# A nanobody against a reductase C-terminal domain

The starting design was a 125-residue nanobody, modelled against a reductase C-terminal domain-containing protein from Caballeronia arvi.

Target sequence: MAGIPRAGDAVFARTSPEDSGATVLHVRGDLLVGVETINRPRNFLLARTAINRGQRLDVDLFGQGAQPLNAALL

Starting nanobody: QVQLVESGGGSVQAGGSLRLSCAASGSTDSIYLVGWFRQAPGKEREGVAALNPVDGNRYYADSVKGRFTVSLDNAKNTVYLQMNSLKPEDTALYYCAAIDRPSSGRRRQFYTMYWGQGTQVTVSA

Structure prediction before any mutation:
Amino acid sequence: MAGIPRAGDAVFARTSPEDSGATVLHVRGDLLVGVETINRPRNFLLARTAINRGQRLDVDLFGQGAQPLNAALL
Amino acid sequence: QVQLVESGGGSVQAGGSLRLSCAASGSTDSIYLVGWFRQAPGKEREGVAALNPVDGNRYYADSVKGRFTVSLDNAKNTVYLQMNSLKPEDTALYYCAAIDRPSSGRRRQFYTMYWGQGTQVTVSA
Repeated sequence: MAGIPRAGDAVFARTSPEDSGATVLHVRGDLLVGVETINRPRNFLLARTAINRGQRLDVDLFGQGAQPLNAALL
Repeated sequence: QVQLVESGGGSVQAGGSLRLSCAASGSTDSIYLVGWFRQAPGKEREGVAALNPVDGNRYYADSVKGRFTVSLDNAKNTVYLQMNSLKPEDTALYYCAAIDRPSSGRRRQFYTMYWGQGTQVTVSA
């Protein structure tokens, strides 16, 4: 886990059973505030960096489909 | 709302086994993903294993694959983590976590995540 999510933050989850992968994102408004992963080290590093830099997530783009995390970071 | 209570932690020698339990109560019918995370001293919390109760798919960190098994007893609303061939590196505070399914009627997928209080596992050489 990276970041400090709070009660009431929106949570988005993606899983990939084929390779035991999971990514959970926490957002407050459009600000990325937390991440948890299983077997997704690239997503963890991208999200941790984004949280530390105060980056925002395009929640509509990310929530609409299977867009990769790097494509939804602003 | 969901409450999660872990049990089964303790001290064991390397090569030993432990079984962790996570009893879930409340509105558990909509759980999308339930699993285990761990945090060793000075490290970030990492994902260990998870299970989707609807499709039965299981997810394991590569570091525990073949040694740990996640399972669910639906009648008891209890998730288990069977830990075999334990190593000192498995020493950590183990947390149960659950993700409730998205709220209906929203353009965005909105999940709620719940955490237990943690149970300590200590593996001595």

Residues are numbered sequentially along each chain, not by an antibody scheme. The nanobody's CDR3 lay against the target's strands: Y111 paired its backbone with target V11, I99 rested on target V24, and M113 met target H26 and E36. In CDR2, Y59 covered the target's T15, S16, P17, S20 and I38, while framework residue E44 formed a salt bridge with target R48.

All structures and mutation effects described here were computed, not measured. Each variant was made from the incumbent, the best design up to that point, and compared with it.

## CDR3 and the surface around target F12

Once D100->V, Q109->Y and F110->G were introduced, the predicted interaction strengthened, and this variant became the incumbent. Position 100 made no lasting contact before or after. Position 109 shifted from grazing target V11 to grazing F12, and position 110 from the target's G8 and D9 to A10, V11 and F12. Binder I99 gained packing on target V11, while Y59 left target I38. The loop may have settled better, but no single mutation could be credited.

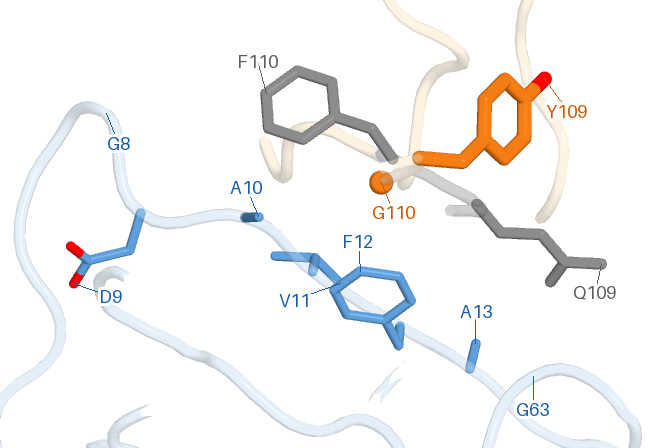
F110->G and Q109->Y near target A10, V11 and F12, with old side chains in gray, new ones in orange and target residues in blue. Dashes in these pictures mark polar contacts in a single prediction; the discussion ignores those that don't recur across predictions.

G110->P, applied to this design, yielded a tighter predicted binder and was kept. Where glycine had only brushed the strand, proline packed against target A10 and F12. Its neighbor Y109 now lay on target F12 and G63 and hydrogen-bonded to the backbone of A13, although binder I99 lost target V11. The ring plausibly supplied nonpolar surface and helped position the tyrosine.

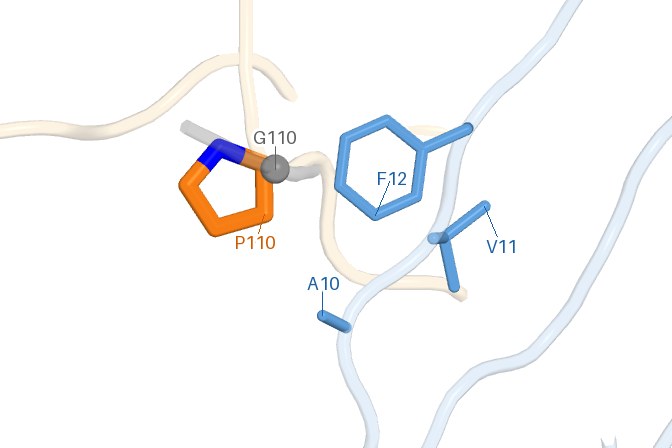
G110->P beside target A10, V11 and F12.

The modelled outcome of Y32->F, R58->A and Y109->E was a less stable complex. Binder F32 packed on target T15, which the tyrosine had only skimmed, and position 58 remained marginal to target S20. Glutamate at 109, however, retained none of the tyrosine's contacts. That loss was the likeliest cause, though the mutations were not separated.

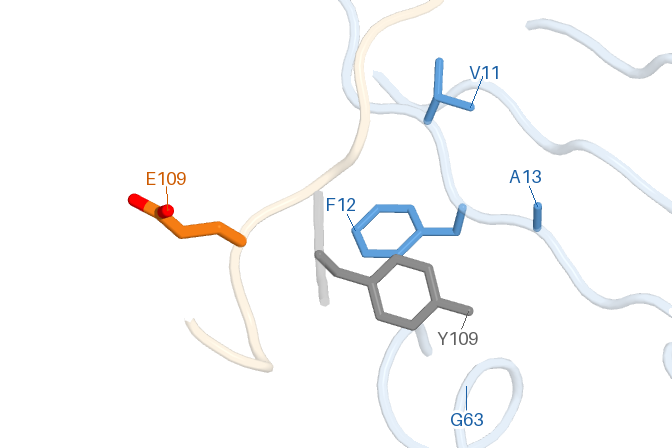
Y109->E near target F12, A13 and G63.

What Y109->R produced was weaker predicted binding. Arginine found no stable partner, giving up the packing on target F12 and G63 and the hydrogen bond to A13, and binder Y111 also lost its hold on A13. A phenylalanine and a glycine offer surfaces that suit a flat ring, which a flexible, charged chain apparently could not replace.

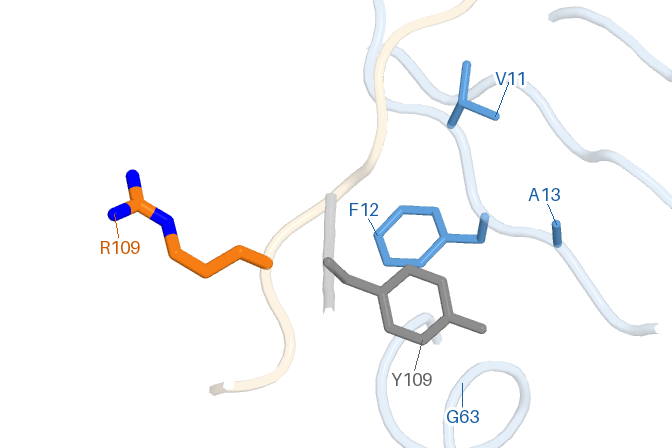
Y109->R near target F12, A13 and G63.

For Y59->F with Y109->D, the predicted binding verdict was unfavorable. Binder F59 kept the tyrosine's packing on target T15, P17 and S20 and added I38, but D109 merely grazed target F12. A new salt bridge from binder R108 to target D60 did not make up the difference. Charged residues of either sign at 109 had now accompanied a decline, and the G110->P variant remained the incumbent.

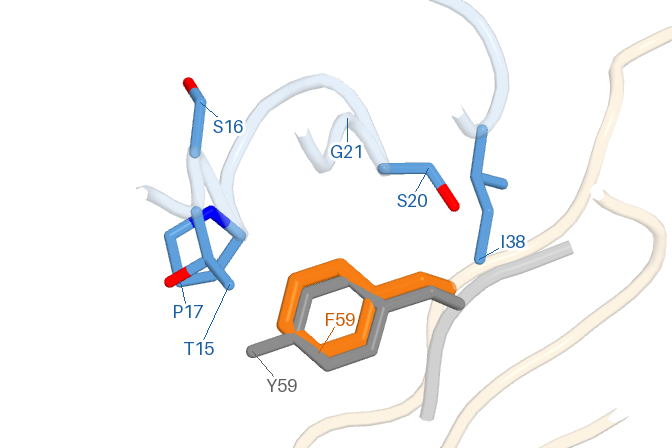
Y59->F among target T15, P17, S20 and I38.

## The strand faces at target I38, V11 and T15

With A50->L and P110->R in place, the predicted interaction strengthened, and both were carried forward. Leucine packed against target I38, which alanine had scarcely reached. Arginine preserved proline's contacts with target A10 and F12, presumably through its aliphatic stem. Binder R45 gained a salt bridge to target E36 and Y59 a hydrogen bond to T15, while Y109 lost its bond to A13. The new hydrophobic contact was an attractive explanation, but this pair alone could not establish it.

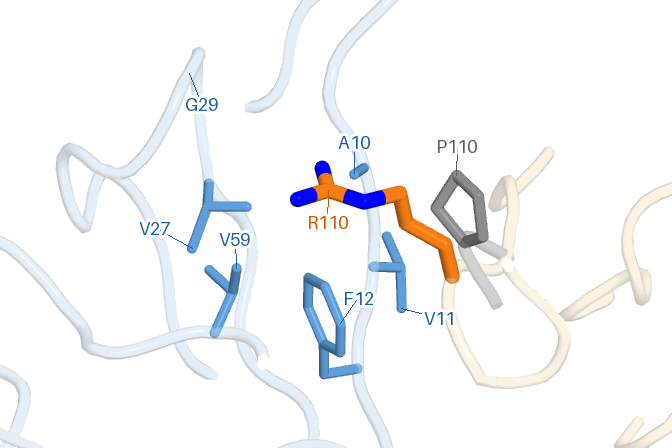
P110->R beside target A10, V11 and F12.

I99->A and Y111->F together yielded a looser predicted binder and were discarded. Binder F111 preserved the backbone pairing and packing with target V11 and added A13. Alanine at 99 no longer reached target V24, and binder M113 lost that valine too. Uncovering this hydrophobic spot probably mattered more than removing the tyrosine hydroxyl.

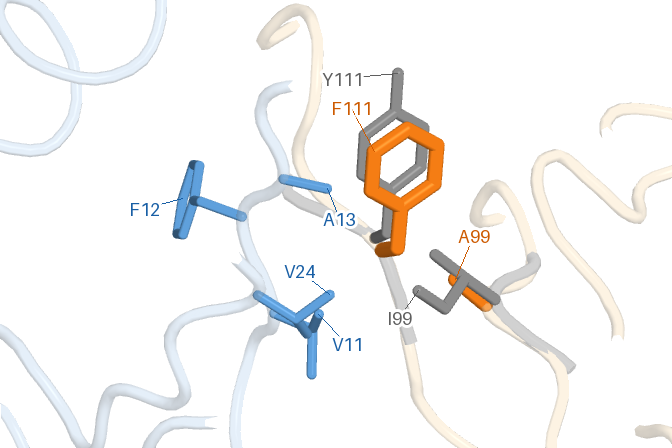
Y111->F and I99->A near target V11, A13 and V24.

L33->K left the modelled stability of the complex about unchanged. Lysine packed on target T15 as leucine had and added a hydrogen bond to it, while binder I99 lost contact with target V24. Threonine can accommodate both polar and nonpolar neighbors, which may explain the tolerance. The incumbent retained L33.

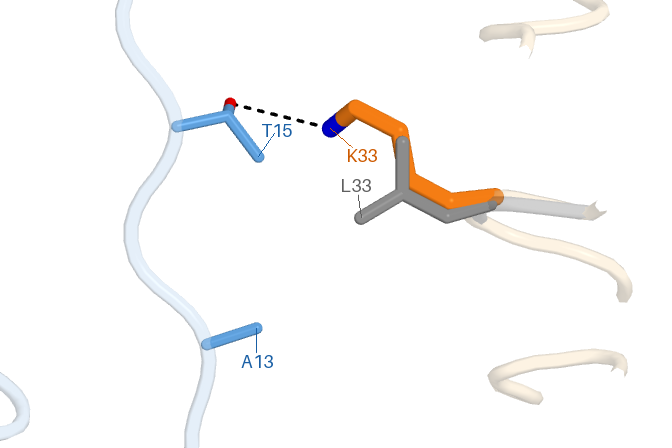
L33->K beside target A13 and T15.

Y111->T produced tighter predicted binding and gave a new incumbent. The backbone pairing with target V11 survived, and the ring's packing on that residue gave way to a side-chain hydrogen bond to its backbone. Threonine favors extended conformations and holds its hydroxyl close to the main chain, so it probably suited this strand edge better than a large ring.

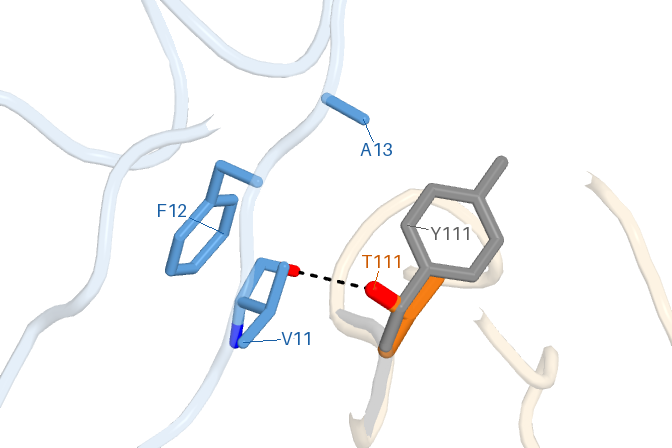
Y111->T beside target V11, F12 and A13.

## CDR2 and the stretch from target T15 to S20

The predicted verdict on L50->D, Y59->N and I99->D was strongly unfavorable. The model could no longer place the nanobody with confidence, so no new contacts could be read. The original side chains had covered target I38, the T15 to S20 stretch, and V11 and V24, respectively. Short polar replacements probably removed too much nonpolar contact at once.

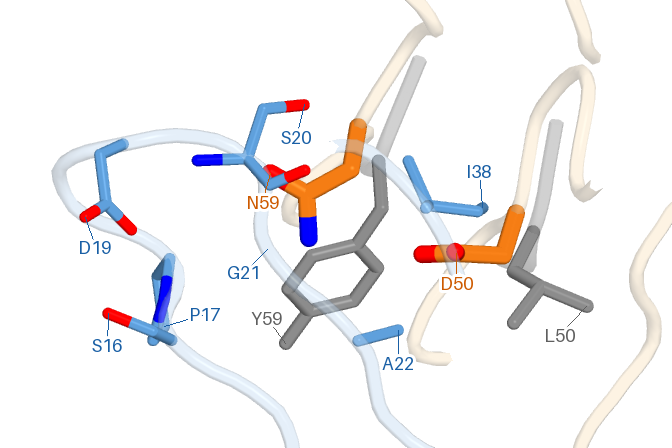
Y59->N and L50->D, laid onto the earlier design's pose, near target P17, S20 and I38.

Once Y59->R and R110->L were introduced, the predicted interaction weakened sharply. Binder R59 still packed on target T15 and S20 and hydrogen-bonded to the backbones of S16 and D19, but it lost the tyrosine's bond to T15 and its packing on S16 and P17. Binder N57 also left P17. Leucine at 110 kept target F12 but not A10. Both sites lost coverage, and either could have driven the decline.

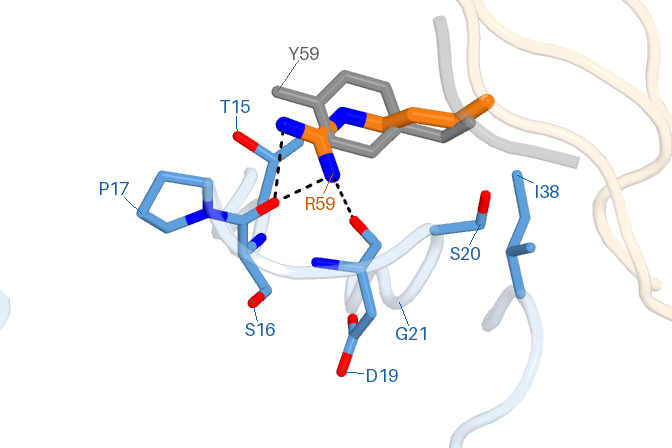
Y59->R among target T15, S16, P17, D19 and S20.

L33->W with L50->N yielded a far looser predicted binder, with no reliable placement on the target. The leucines had packed on target T15 and I38, respectively. Tryptophan might have crowded the first site, and asparagine was a poor chemical match for the second, but the pair did not distinguish these possibilities.

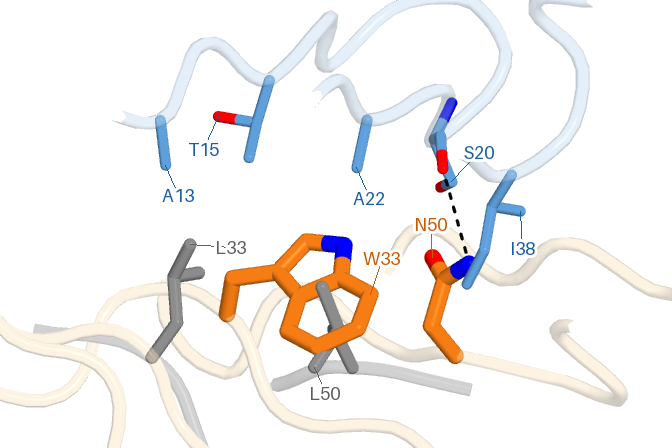
L33->W and L50->N near target A13, T15 and I38.

## The nonpolar surfaces at target V24, F12 and I38

The computed outcome of M113->T was a greatly destabilized complex. In the incumbent, methionine lay across target V11 and V24; with threonine, the binding geometry became uncertain. A short, branched, partly polar side chain probably could not span those valines.

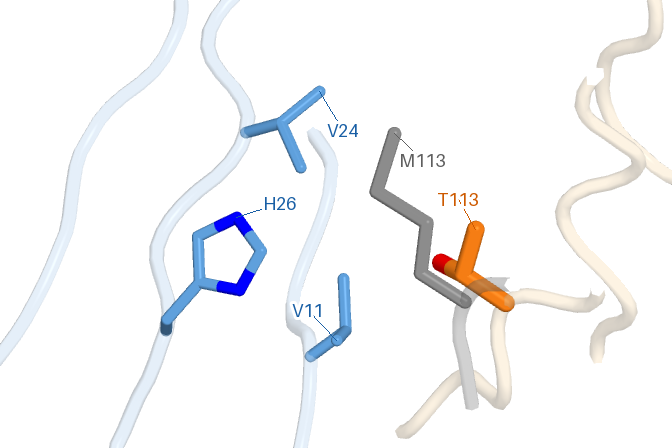
M113->T near target V11, V24 and H26.

N57->R, R110->P and M113->Q produced much weaker predicted binding, again without a dependable pose. The replaced residues had packed, in turn, on target P17, on A10 and F12, and on V11 and V24. Proline had served at 110 earlier, so suspicion fell more on the others, particularly the polar amide facing the valines, though neither was isolated.

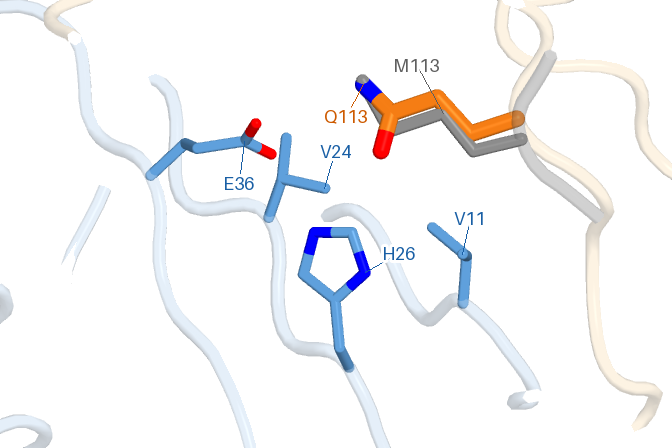
M113->Q near target V11, V24 and H26.

For I99->W, the predicted verdict was strongly unfavorable. Tryptophan still packed on target V11 and V24, but its surroundings changed. Binder M113 lost target V24, R110 exchanged target A10 for V59, and the salt bridge that R107 had by then formed with target D60 disappeared. The bulky ring seemed to displace its neighbors in CDR3.

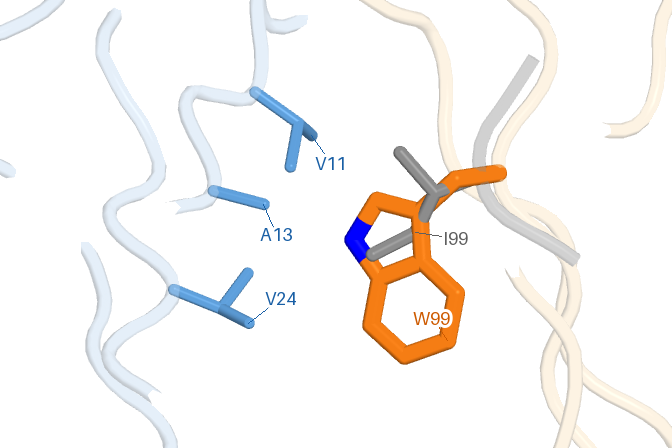
I99->W against target V11, A13 and V24.

On introducing R110->G, the predicted interaction weakened. Arginine's packing on target A10 and F12 dwindled to glancing contact. Binder Y109 also lost its packing on target F12 and a hydrogen bond to D60, and R107 lost its salt bridge. Glycine had been part of an earlier gain, but it now fell short of both proline and arginine in direct comparisons, suggesting that a side chain covering A10 and F12 steadied the loop.

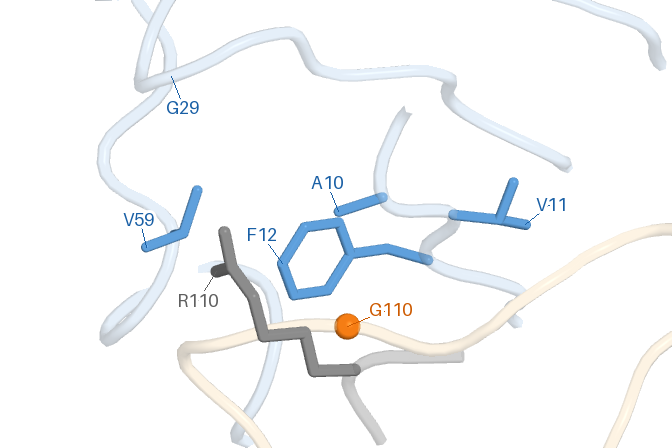
R110->G beside target A10, V11 and F12.

L50->N, applied alone, yielded a far looser predicted binder that could not be confidently positioned. Asparagine is close to leucine in size but polar, so the result pointed to a need for hydrophobic contact with target I38. This mutation would have sufficed to explain the earlier decline alongside L33->W, leaving that tryptophan's effect unknown.

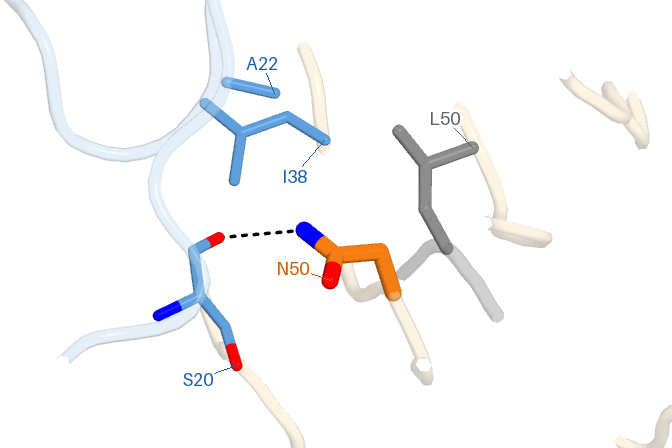
L50->N near target S20, A22 and I38.

M113->W greatly destabilized the modelled complex. Tryptophan retained methionine's contacts with target V11 and V24 and added H26, yet binder R107 lost its salt bridge to target D60 and Y109 left target Q64. As at position 99, extra bulk on the valines appeared to disturb CDR3's hold on the target helix.

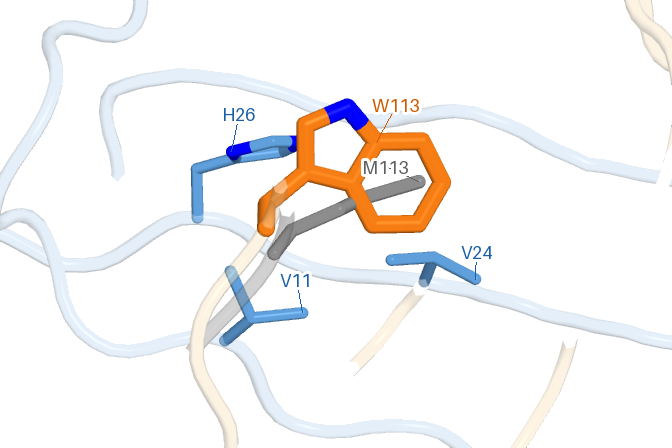
M113->W against target V11, V24 and H26.

## The interface as a whole

The best design was the incumbent established by Y111->T. It differed from the start by A50->L, D100->V, Q109->Y, F110->R and Y111->T, and had far better predicted binding and a confidently modelled interface.

Final nanobody: QVQLVESGGGSVQAGGSLRLSCAASGSTDSIYLVGWFRQAPGKEREGVALLNPVDGNRYYADSVKGRFTVSLDNAKNTVYLQMNSLKPEDTALYYCAAIVRPSSGRRRYRTTMYWGQGTQVTVSA

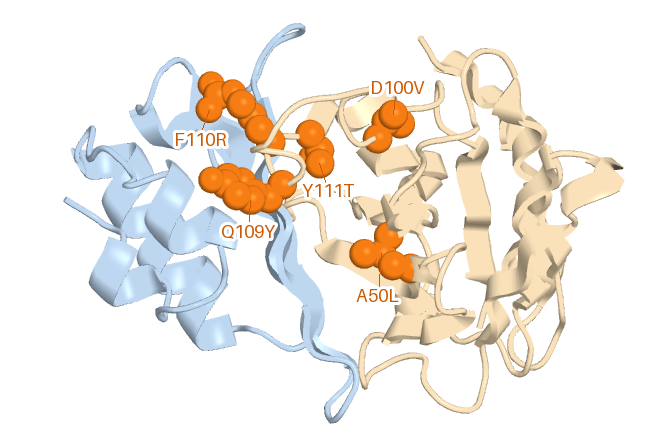
The whole final complex, with the target in pale blue, the binder in pale orange and the side chains that differ from the start as orange spheres.

The predictions favored medium-sized hydrophobic side chains on the target's strands: binder L50 on target I38, and I99 and M113 on target V11 and V24. Along the neighboring edge they favored an aromatic Y109 between target F12 and the helix at D60 to Q64, arginine or proline at 110 to cover target A10 and F12, and a small hydroxyl-bearing T111 bonded to the target V11 backbone.

Binder Y59 was worth retaining over target T15 to S20, although it was never changed alone. Position 33 accepted leucine or lysine, and V100 had no evident contact role. Salt bridges from binder E44, R45 and R107 to target R48, E36 and D60, respectively, completed the interface but were not tested directly.

The predictions argued against polar residues at 50, charge at 109, glycine at 110, and either shortened side chains or tryptophan at 99 and 113. They favored side chains that fitted the target's nonpolar patches without displacing the rest of the loop.